# Reading a nanobody interface on a DUF4286 protein

The target is a DUF4286 domain-containing protein from Bacteroidota: MSKILYNVTVKIDHDVHEDWLRWMRRVHIPAIMETGMFIEHRISRLLGTDESDGFTYSIQYLSPNMTTYQLYQEKHAYLLQKDHQDRYKGKFVAFRTLMKVL

The starting binder is a nanobody (VHH): EVQLVESGGGLVQPGGSLRLSCAASGFDFEYYSMSWVRQAPGKGLEWVATILSSGSGTDYVDSVKGRFTISRDNAKKSLYLQMNSLRAEDTAVYYCAKGIARYNIGGYRGQGTLVTVSS

Structure prediction before any mutation:
């Protein structure tokens, strides 16, 4: 079965960027990994983007298959996404891409 | 060092109420979701409730919905569980746990506080 790469692209406002990155790496990404639904993660800063109003990051989570990814969405995603939303409301935009690893 | 100290347990009659407290230290409490888990005599650990870091979202095991309320005070680094309409089956040691503990009771938890619901 093909692995699934779940990518979250976040543009985060300058004034919360340092706090957001610290919280993402220390708290939020670990909480997502602790669900047991992903086997790897990577956070990267996007280069060559318009940075006039924020910095852009890609956070990728590798799921072993589509069934496990769908379980994450069904059981865990809402509360974890709400945690991020409530903490940084009005300070970010996010875009999600789901990819099949060949 | 992470420390979680639970208190507020005791003996209560069915239908009664108790309020559990958890004092947290050694970590940035306001950054983390927090949970209550419990262990009834001779049983495994059961997740009871979770509250998000901001306090804006909560989730509960079905058996306690409408009776228990989880809350937090980030300034005091404290977590609470208000337990109303207690039943004999709520008898357990209750633990404060760092993080979202649903399906994955990992991470650090305290020593627990015993709640006994009996006539």

The site is largely helical. In the binder's CDR1 loop, D28, Y31 and Y32 meet target residues D19, W23, R26, V27 and R87. In CDR2, L52, S53 and S56 lie along target L79, D83 and D86, while Y103 of CDR3 rests on target H76. Numbering is sequential along each chain and follows no antibody scheme.

All structures and outcomes here are computed, so each verdict reflects a predicted interface rather than a measured affinity. Each candidate is a mutation of the binder, made on the best design so far and compared with it.

## CDR1 against the helices

Is Y31F predicted to hold the target more firmly than the starting design does?

Result: No, far less firmly. Binder Y31 hydrogen-bonds to target D19 and packs against W23, V27 and R87. Phenylalanine keeps the ring but lacks the hydroxyl, and no reliable binding pose emerges. This suggests that the polar tip helps seat the ring among its charged neighbours.

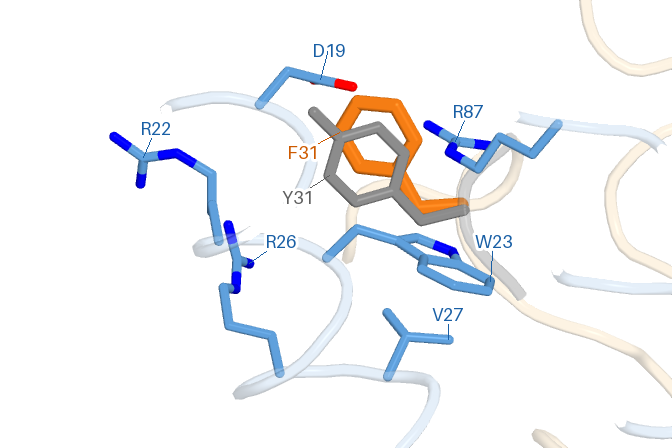
Y31F beside target D19, R22, W23, R26, V27 and R87, with the old side chain gray, the new one orange and target residues blue. Here and below, any dashes link polar atoms that lie close in one sampled model; the description keeps to bonds found in a majority of the models.

Is the S33T candidate a stronger binder in the prediction?

Result: No, it is a much weaker one. Binder S33 only grazes target D83, yet with threonine the nanobody cannot be placed with confidence. The added methyl group may crowd the loop, but so light a contact does not explain the loss.

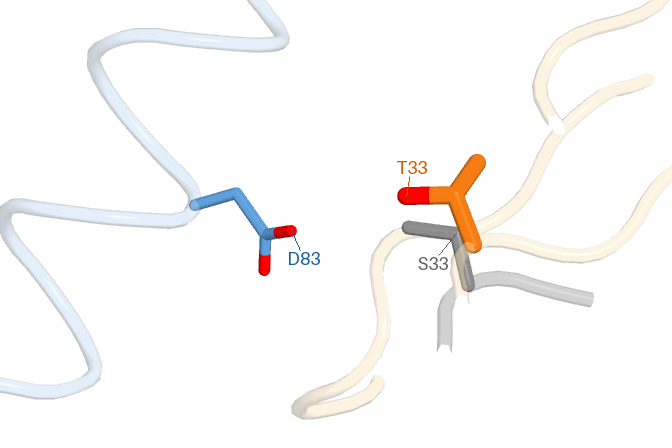
S33T next to target D83.

Y32S: good idea or bad idea for binding?

Result: Bad idea; predicted binding drops. Binder Y32 rests against target V27, and the serine candidate has no dependable pose. A small polar side chain probably cannot cover that nonpolar valine as the ring does.

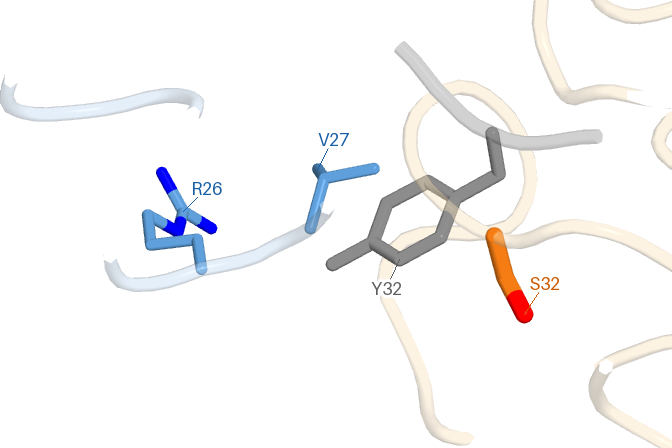
Y32S with target R26 and V27.

## CDR2 and CDR1 around the target's aspartates

Does S56R leave the target more firmly bound in the model?

Result: Yes, far more firmly, and S56R is carried forward. Binder S56 hydrogen-bonds to target D86 and packs against it. Arginine keeps the packing and bonds to the D86 backbone, while binder S54 gains both a hydrogen bond and packing with D86. A long, positive side chain plausibly suits this acidic spot.

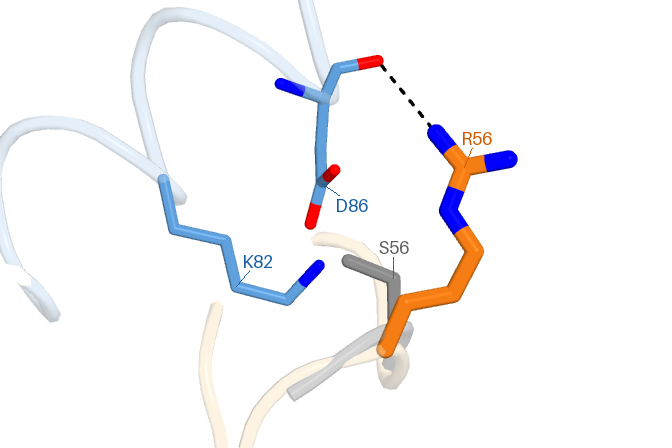
S56R near target K82 and D86.

With binder R56 in place, is the Y31F candidate expected to be a stronger binder?

Result: No, it is far weaker. Here binder Y31 hydrogen-bonds to target D19 and R22, keeps its ring contacts and has a backbone hydrogen bond to W23. Without the hydroxyl the pose is again uncertain, so the gain in CDR2 apparently cannot make up for it.

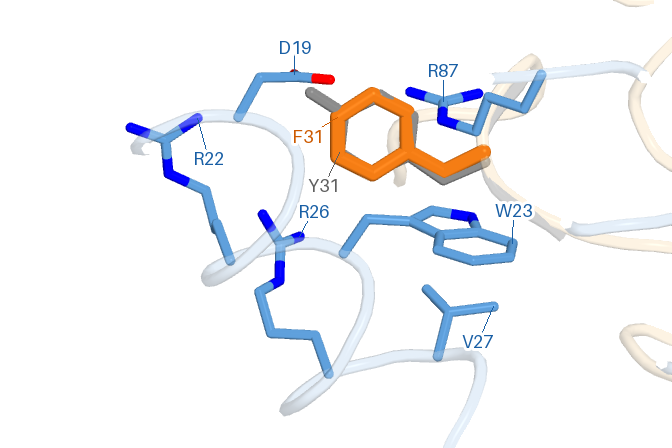
Y31F among target D19, R22, W23, R26, V27 and R87.

Is S53G a good or a bad idea for binding?

Result: A bad one; computed binding falls. Binder S53 hydrogen-bonds to target D83, which glycine hardly reaches. Bonds from binder Y31 to target R22 and from binder Y103 to target H76 also disappear. The serine hydroxyl seems to help anchor CDR2 on the carboxylate.

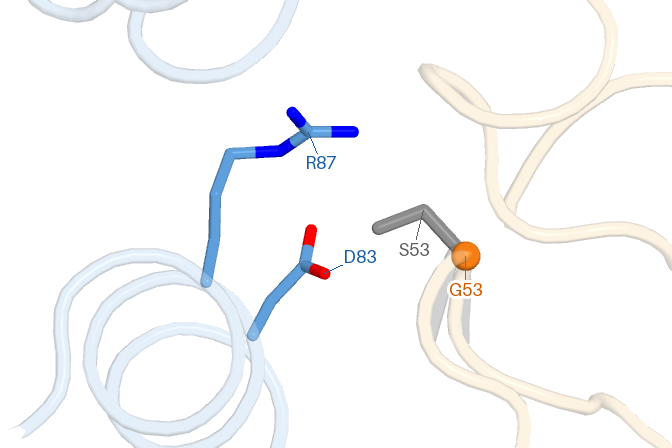
S53G beside target D83 and R87.

Would L52G be predicted to grip the target more firmly than the best design so far?

Result: No, much less firmly. Binder L52 lies against target L79, K82 and D83, whereas glycine merely brushes D83. Binder S54 loses its hold on target D86, and binder Y103 its bond to target H76. New packing of binder T50 on target L79 and a backbone bond from binder S53 to target D83 apparently cannot replace the leucine's nonpolar bulk.

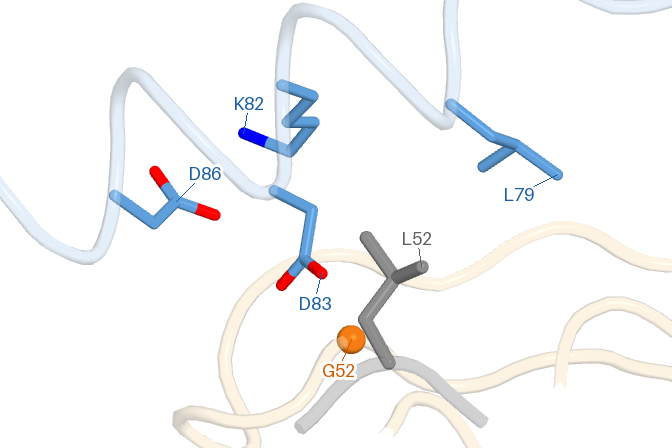
L52G with target L79, K82, D83 and D86.

## Side chains across the three loops

Is the D28L candidate modelled as a stronger binder?

Result: No, it binds about as well, and binder D28 stays. Its salt bridge to target R26 gives way to a glancing leucine contact. Elsewhere, binder S53 gains a backbone bond to target D83, and binder S54 stops packing against target D86. The salt bridge appears to add little, as is common when water competes for the charges.

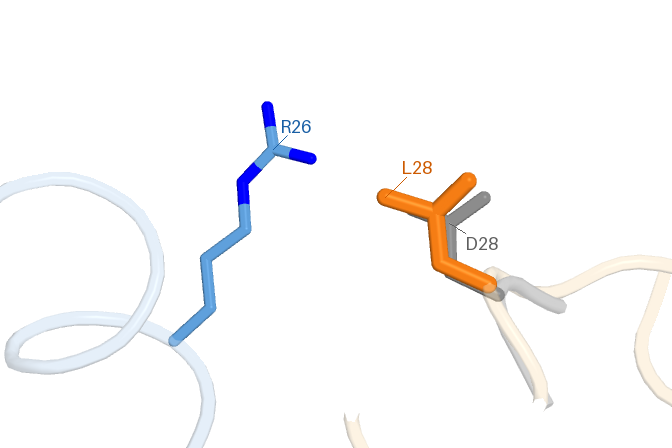
D28L next to target R26.

What about T58L: good idea or bad idea?

Result: Bad idea; predicted affinity declines. Neither threonine nor leucine at binder position 58 keeps a steady contact with the target, although the bond from binder Y31 to target R22 is lost. The effect may be indirect, and the local contacts do not account for it.

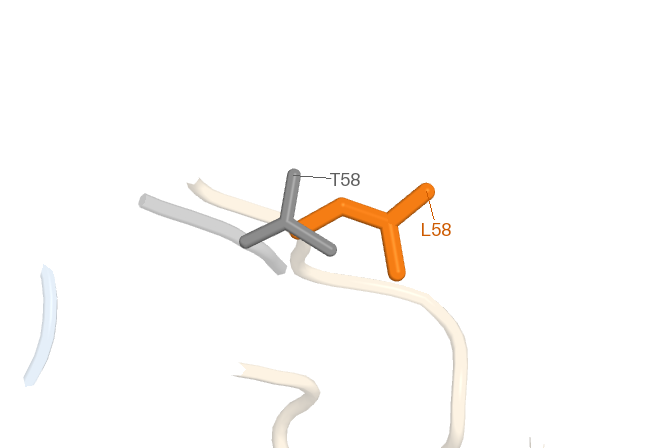
T58L, with no target residue close enough to be drawn.

Does L52F give a firmer predicted hold on the target?

Result: No, a looser one. Leucine touches target L79, K82 and D83, while phenylalanine shifts to K82, D83 and D86. Binder S53 trades its bond to target D83 for one to R87, and binder S33 and G57 gain bonds to target D83 and D86, respectively. Packing is lost between binder S54 and target D86, and between binder Y103 and target T35. The larger ring seems to force a poorer overall fit.

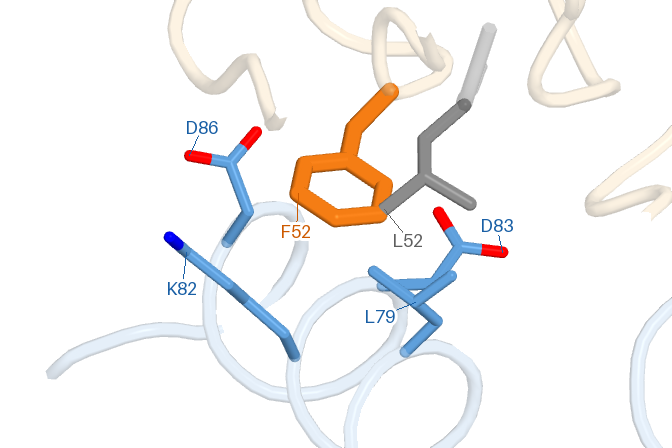
L52F against target L79, K82, D83 and D86.

Does Y31E make a stronger binder in the prediction?

Result: No, a weaker one. Glutamate forms salt bridges with target R22, R26 and R87 and keeps the contacts with W23. It gives up the tyrosine's hydrogen bond to target D19 and its packing against V27 and R87. Matching the nearby positive charges appears to repay only part of that loss.

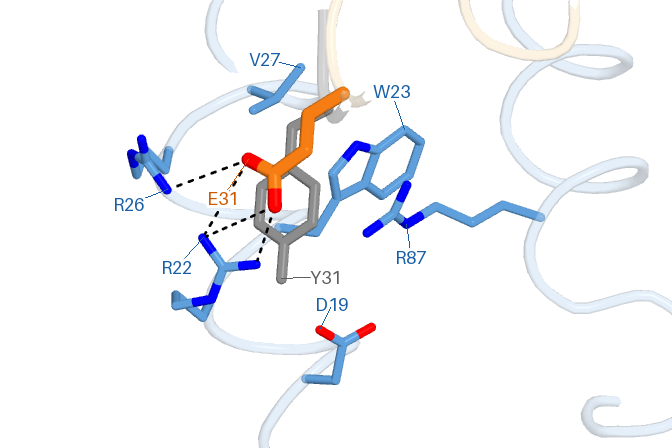
Y31E amid target D19, R22, W23, R26, V27 and R87.

Y103A: a good move or a bad move for binding?

Result: A bad move; modelled binding drops sharply. Binder Y103 spreads over target E34, T35, H76 and L80 and hydrogen-bonds to H76. Alanine reaches only T35, so CDR3 probably needs a large side chain to span this patch.

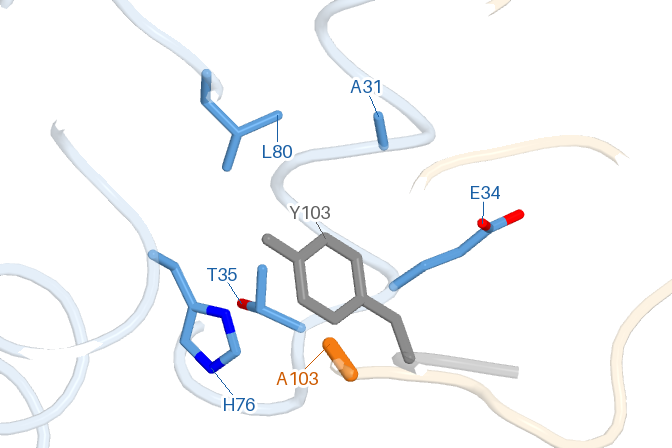
Y103A with target A31, E34, T35, H76 and L80.

## The surfaces around target D86 and W23

Is S54A expected to leave the target bound more firmly than the best design so far does?

Result: Yes, more firmly, and S54A joins S56R. Alanine gives up the serine's hydrogen bond to target D86 but still packs there. Binder S53 gains a backbone bond to target D83, while binder Y31 loses its bond to target R22. A compact fit may matter more at this position than a hydroxyl.

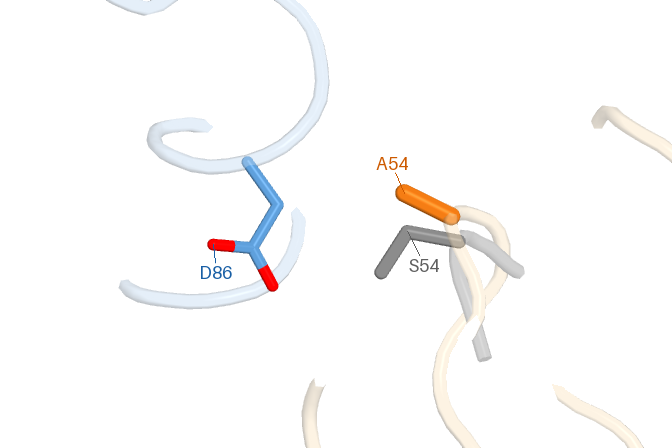
S54A beside target D86.

Now that the binder carries A54, is the L52G candidate predicted to be stronger?

Result: No, it is weaker. The leucine's packing against target L79, K82 and D83 again shrinks to a faint touch on D83. Glycine probably leaves a gap against the helix, whether binder position 54 holds serine or alanine.

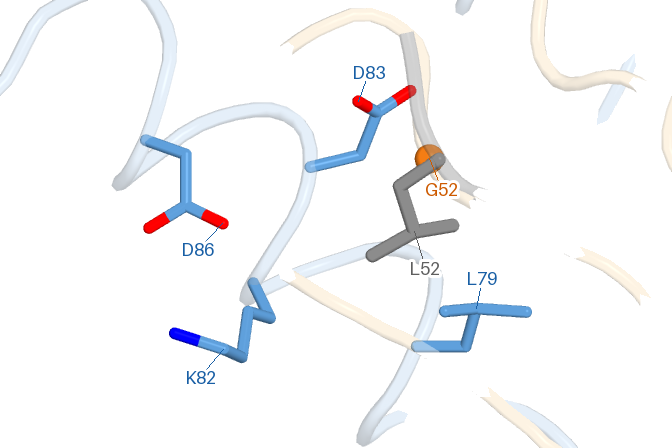
L52G near target L79, K82, D83 and D86.

Is Y31K a good or a bad idea for binding?

Result: A bad idea; computed affinity falls steeply. Lysine forms a salt bridge with target D19 and keeps the backbone bond to W23, but the ring's packing against R22, W23, V27 and R87 is gone. Its positive charge also sits close to target R87, so repulsion likely adds to the cost.

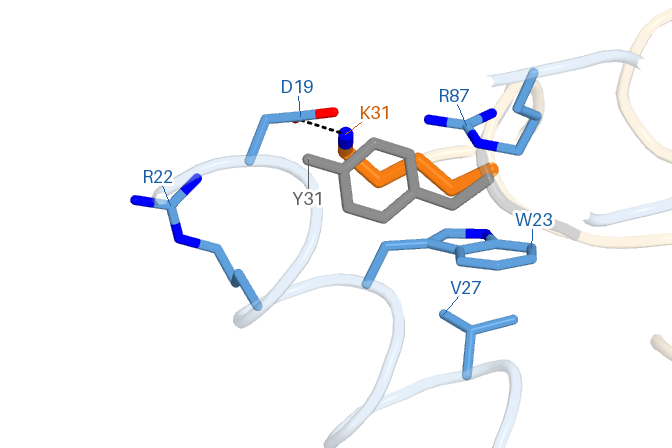
Y31K among target D19, R22, W23, V27 and R87.

## CDR2 along the helix

Does the reversion R56S hold the target more firmly in the model?

Result: No, less firmly, so binder R56 stays. In this design the arginine packs against target D86 and forms a salt bridge with it. Serine offers only a hydrogen bond, and binder A54 loses its packing on D86 too. This supports the inference that reach and positive charge are useful here.

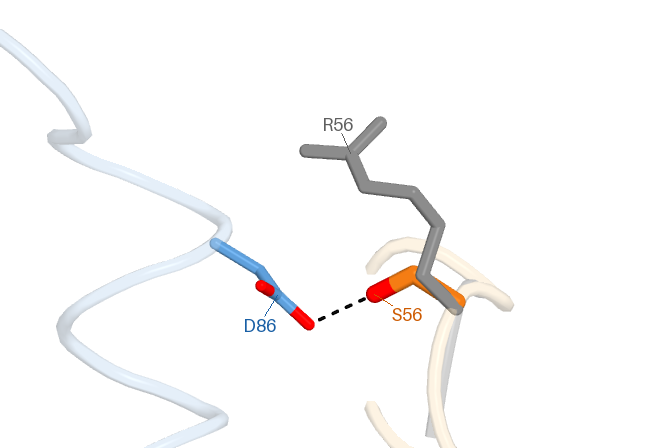
R56S next to target D86.

Is the L52K candidate computed to be a stronger binder?

Result: No, it is much weaker. The nanobody adopts a different pose, with lysine forming a salt bridge to target D13 and a hydrogen bond to the backbone of target G90. The leucine's former seat on target L79, K82 and D83 seems to tolerate a charged group poorly.

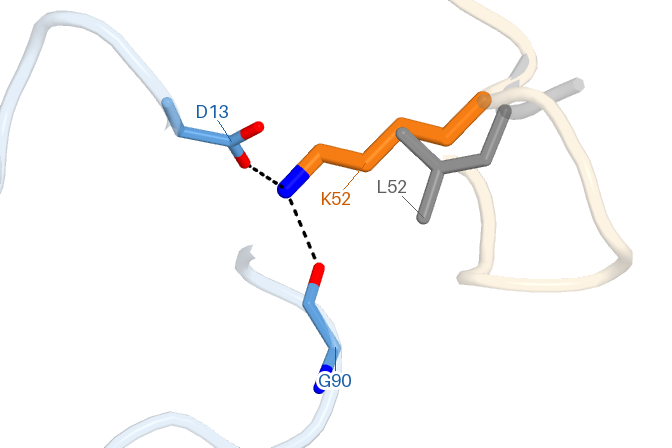
L52K with target D13 and G90, the old binder laid onto the new pose.

And L52E: good idea or bad idea?

Result: Bad idea; predicted binding drops a long way. Leucine's contacts with target L79, K82 and D83 give way to a pose too uncertain to interpret. Glutamate could in principle pair with K82, but it would also approach the negative D83 and offer less nonpolar surface, which may explain the loss.

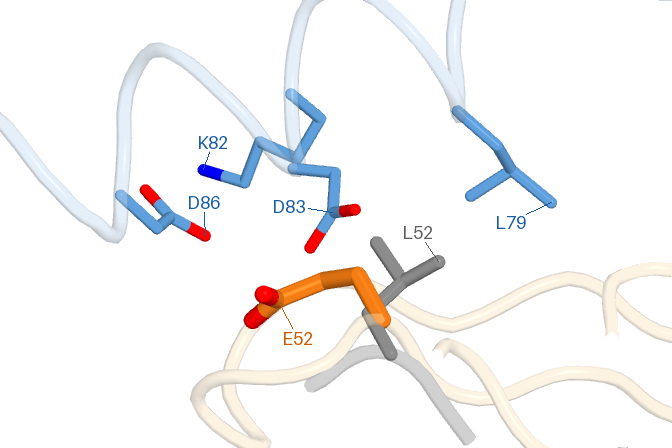
L52E beside target L79, K82, D83 and D86.

Is G57S predicted to bind the target more firmly than the best design so far?

Result: Yes, more firmly, and G57S is kept. Binder G57 only skims target K82 and D86, whereas serine packs against K82 and hydrogen-bonds to D86. A small polar side chain appears to fill unused space while giving the carboxylate another partner.

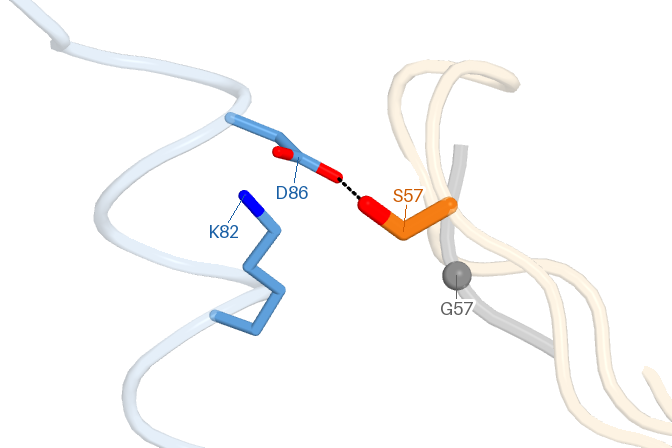
G57S with target K82 and D86.

## The whole interface

The best design overall is S54A+S56R+G57S, which has a confidently modelled interface and is predicted to bind far better than the starting nanobody.

Its sequence is: EVQLVESGGGLVQPGGSLRLSCAASGFDFEYYSMSWVRQAPGKGLEWVATILSAGRSTDYVDSVKGRFTISRDNAKKSLYLQMNSLRAEDTAVYYCAKGIARYNIGGYRGQGTLVTVSS

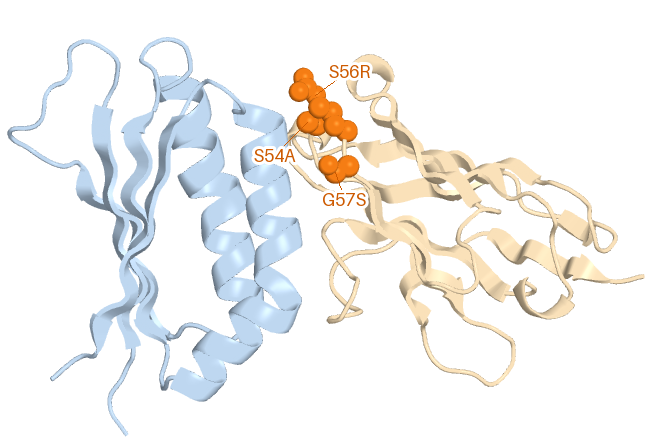
The whole final complex, with the target pale blue, the binder pale orange and the side chains that differ from the start as orange spheres.

## What this target wants from a binder

The predictions favor tyrosine at binder position 31, where the ring lies against target R22, W23, V27 and R87 and the hydroxyl reaches D19. They also favor keeping the aromatic bulk of binder Y32, on target V27, and of binder Y103. The partners of Y103 vary between designs; in the final one it rests on target K75, while binder I100 covers target L79 and L80.

The predicted gains all come from CDR2, along target K82, D83 and D86. The favored binder has a medium-sized nonpolar leucine at 52, a hydrogen-bonding serine at 53, a compact alanine at 54, a long, positive arginine at 56 and a small, polar serine at 57. Of these, the arginine brings the largest computed improvement.

The predictions argue against glycine, phenylalanine or either charge at binder position 52, and against removing the hydroxyl or the ring at 31. They also disfavor S33T and T58L, so a position with little direct contact is not necessarily free to change. Salt bridges alone are a poor guide: binder D28 gives one up with little predicted effect, while those gained at binder positions 31 and 52 come with lost packing and weaker predicted binding.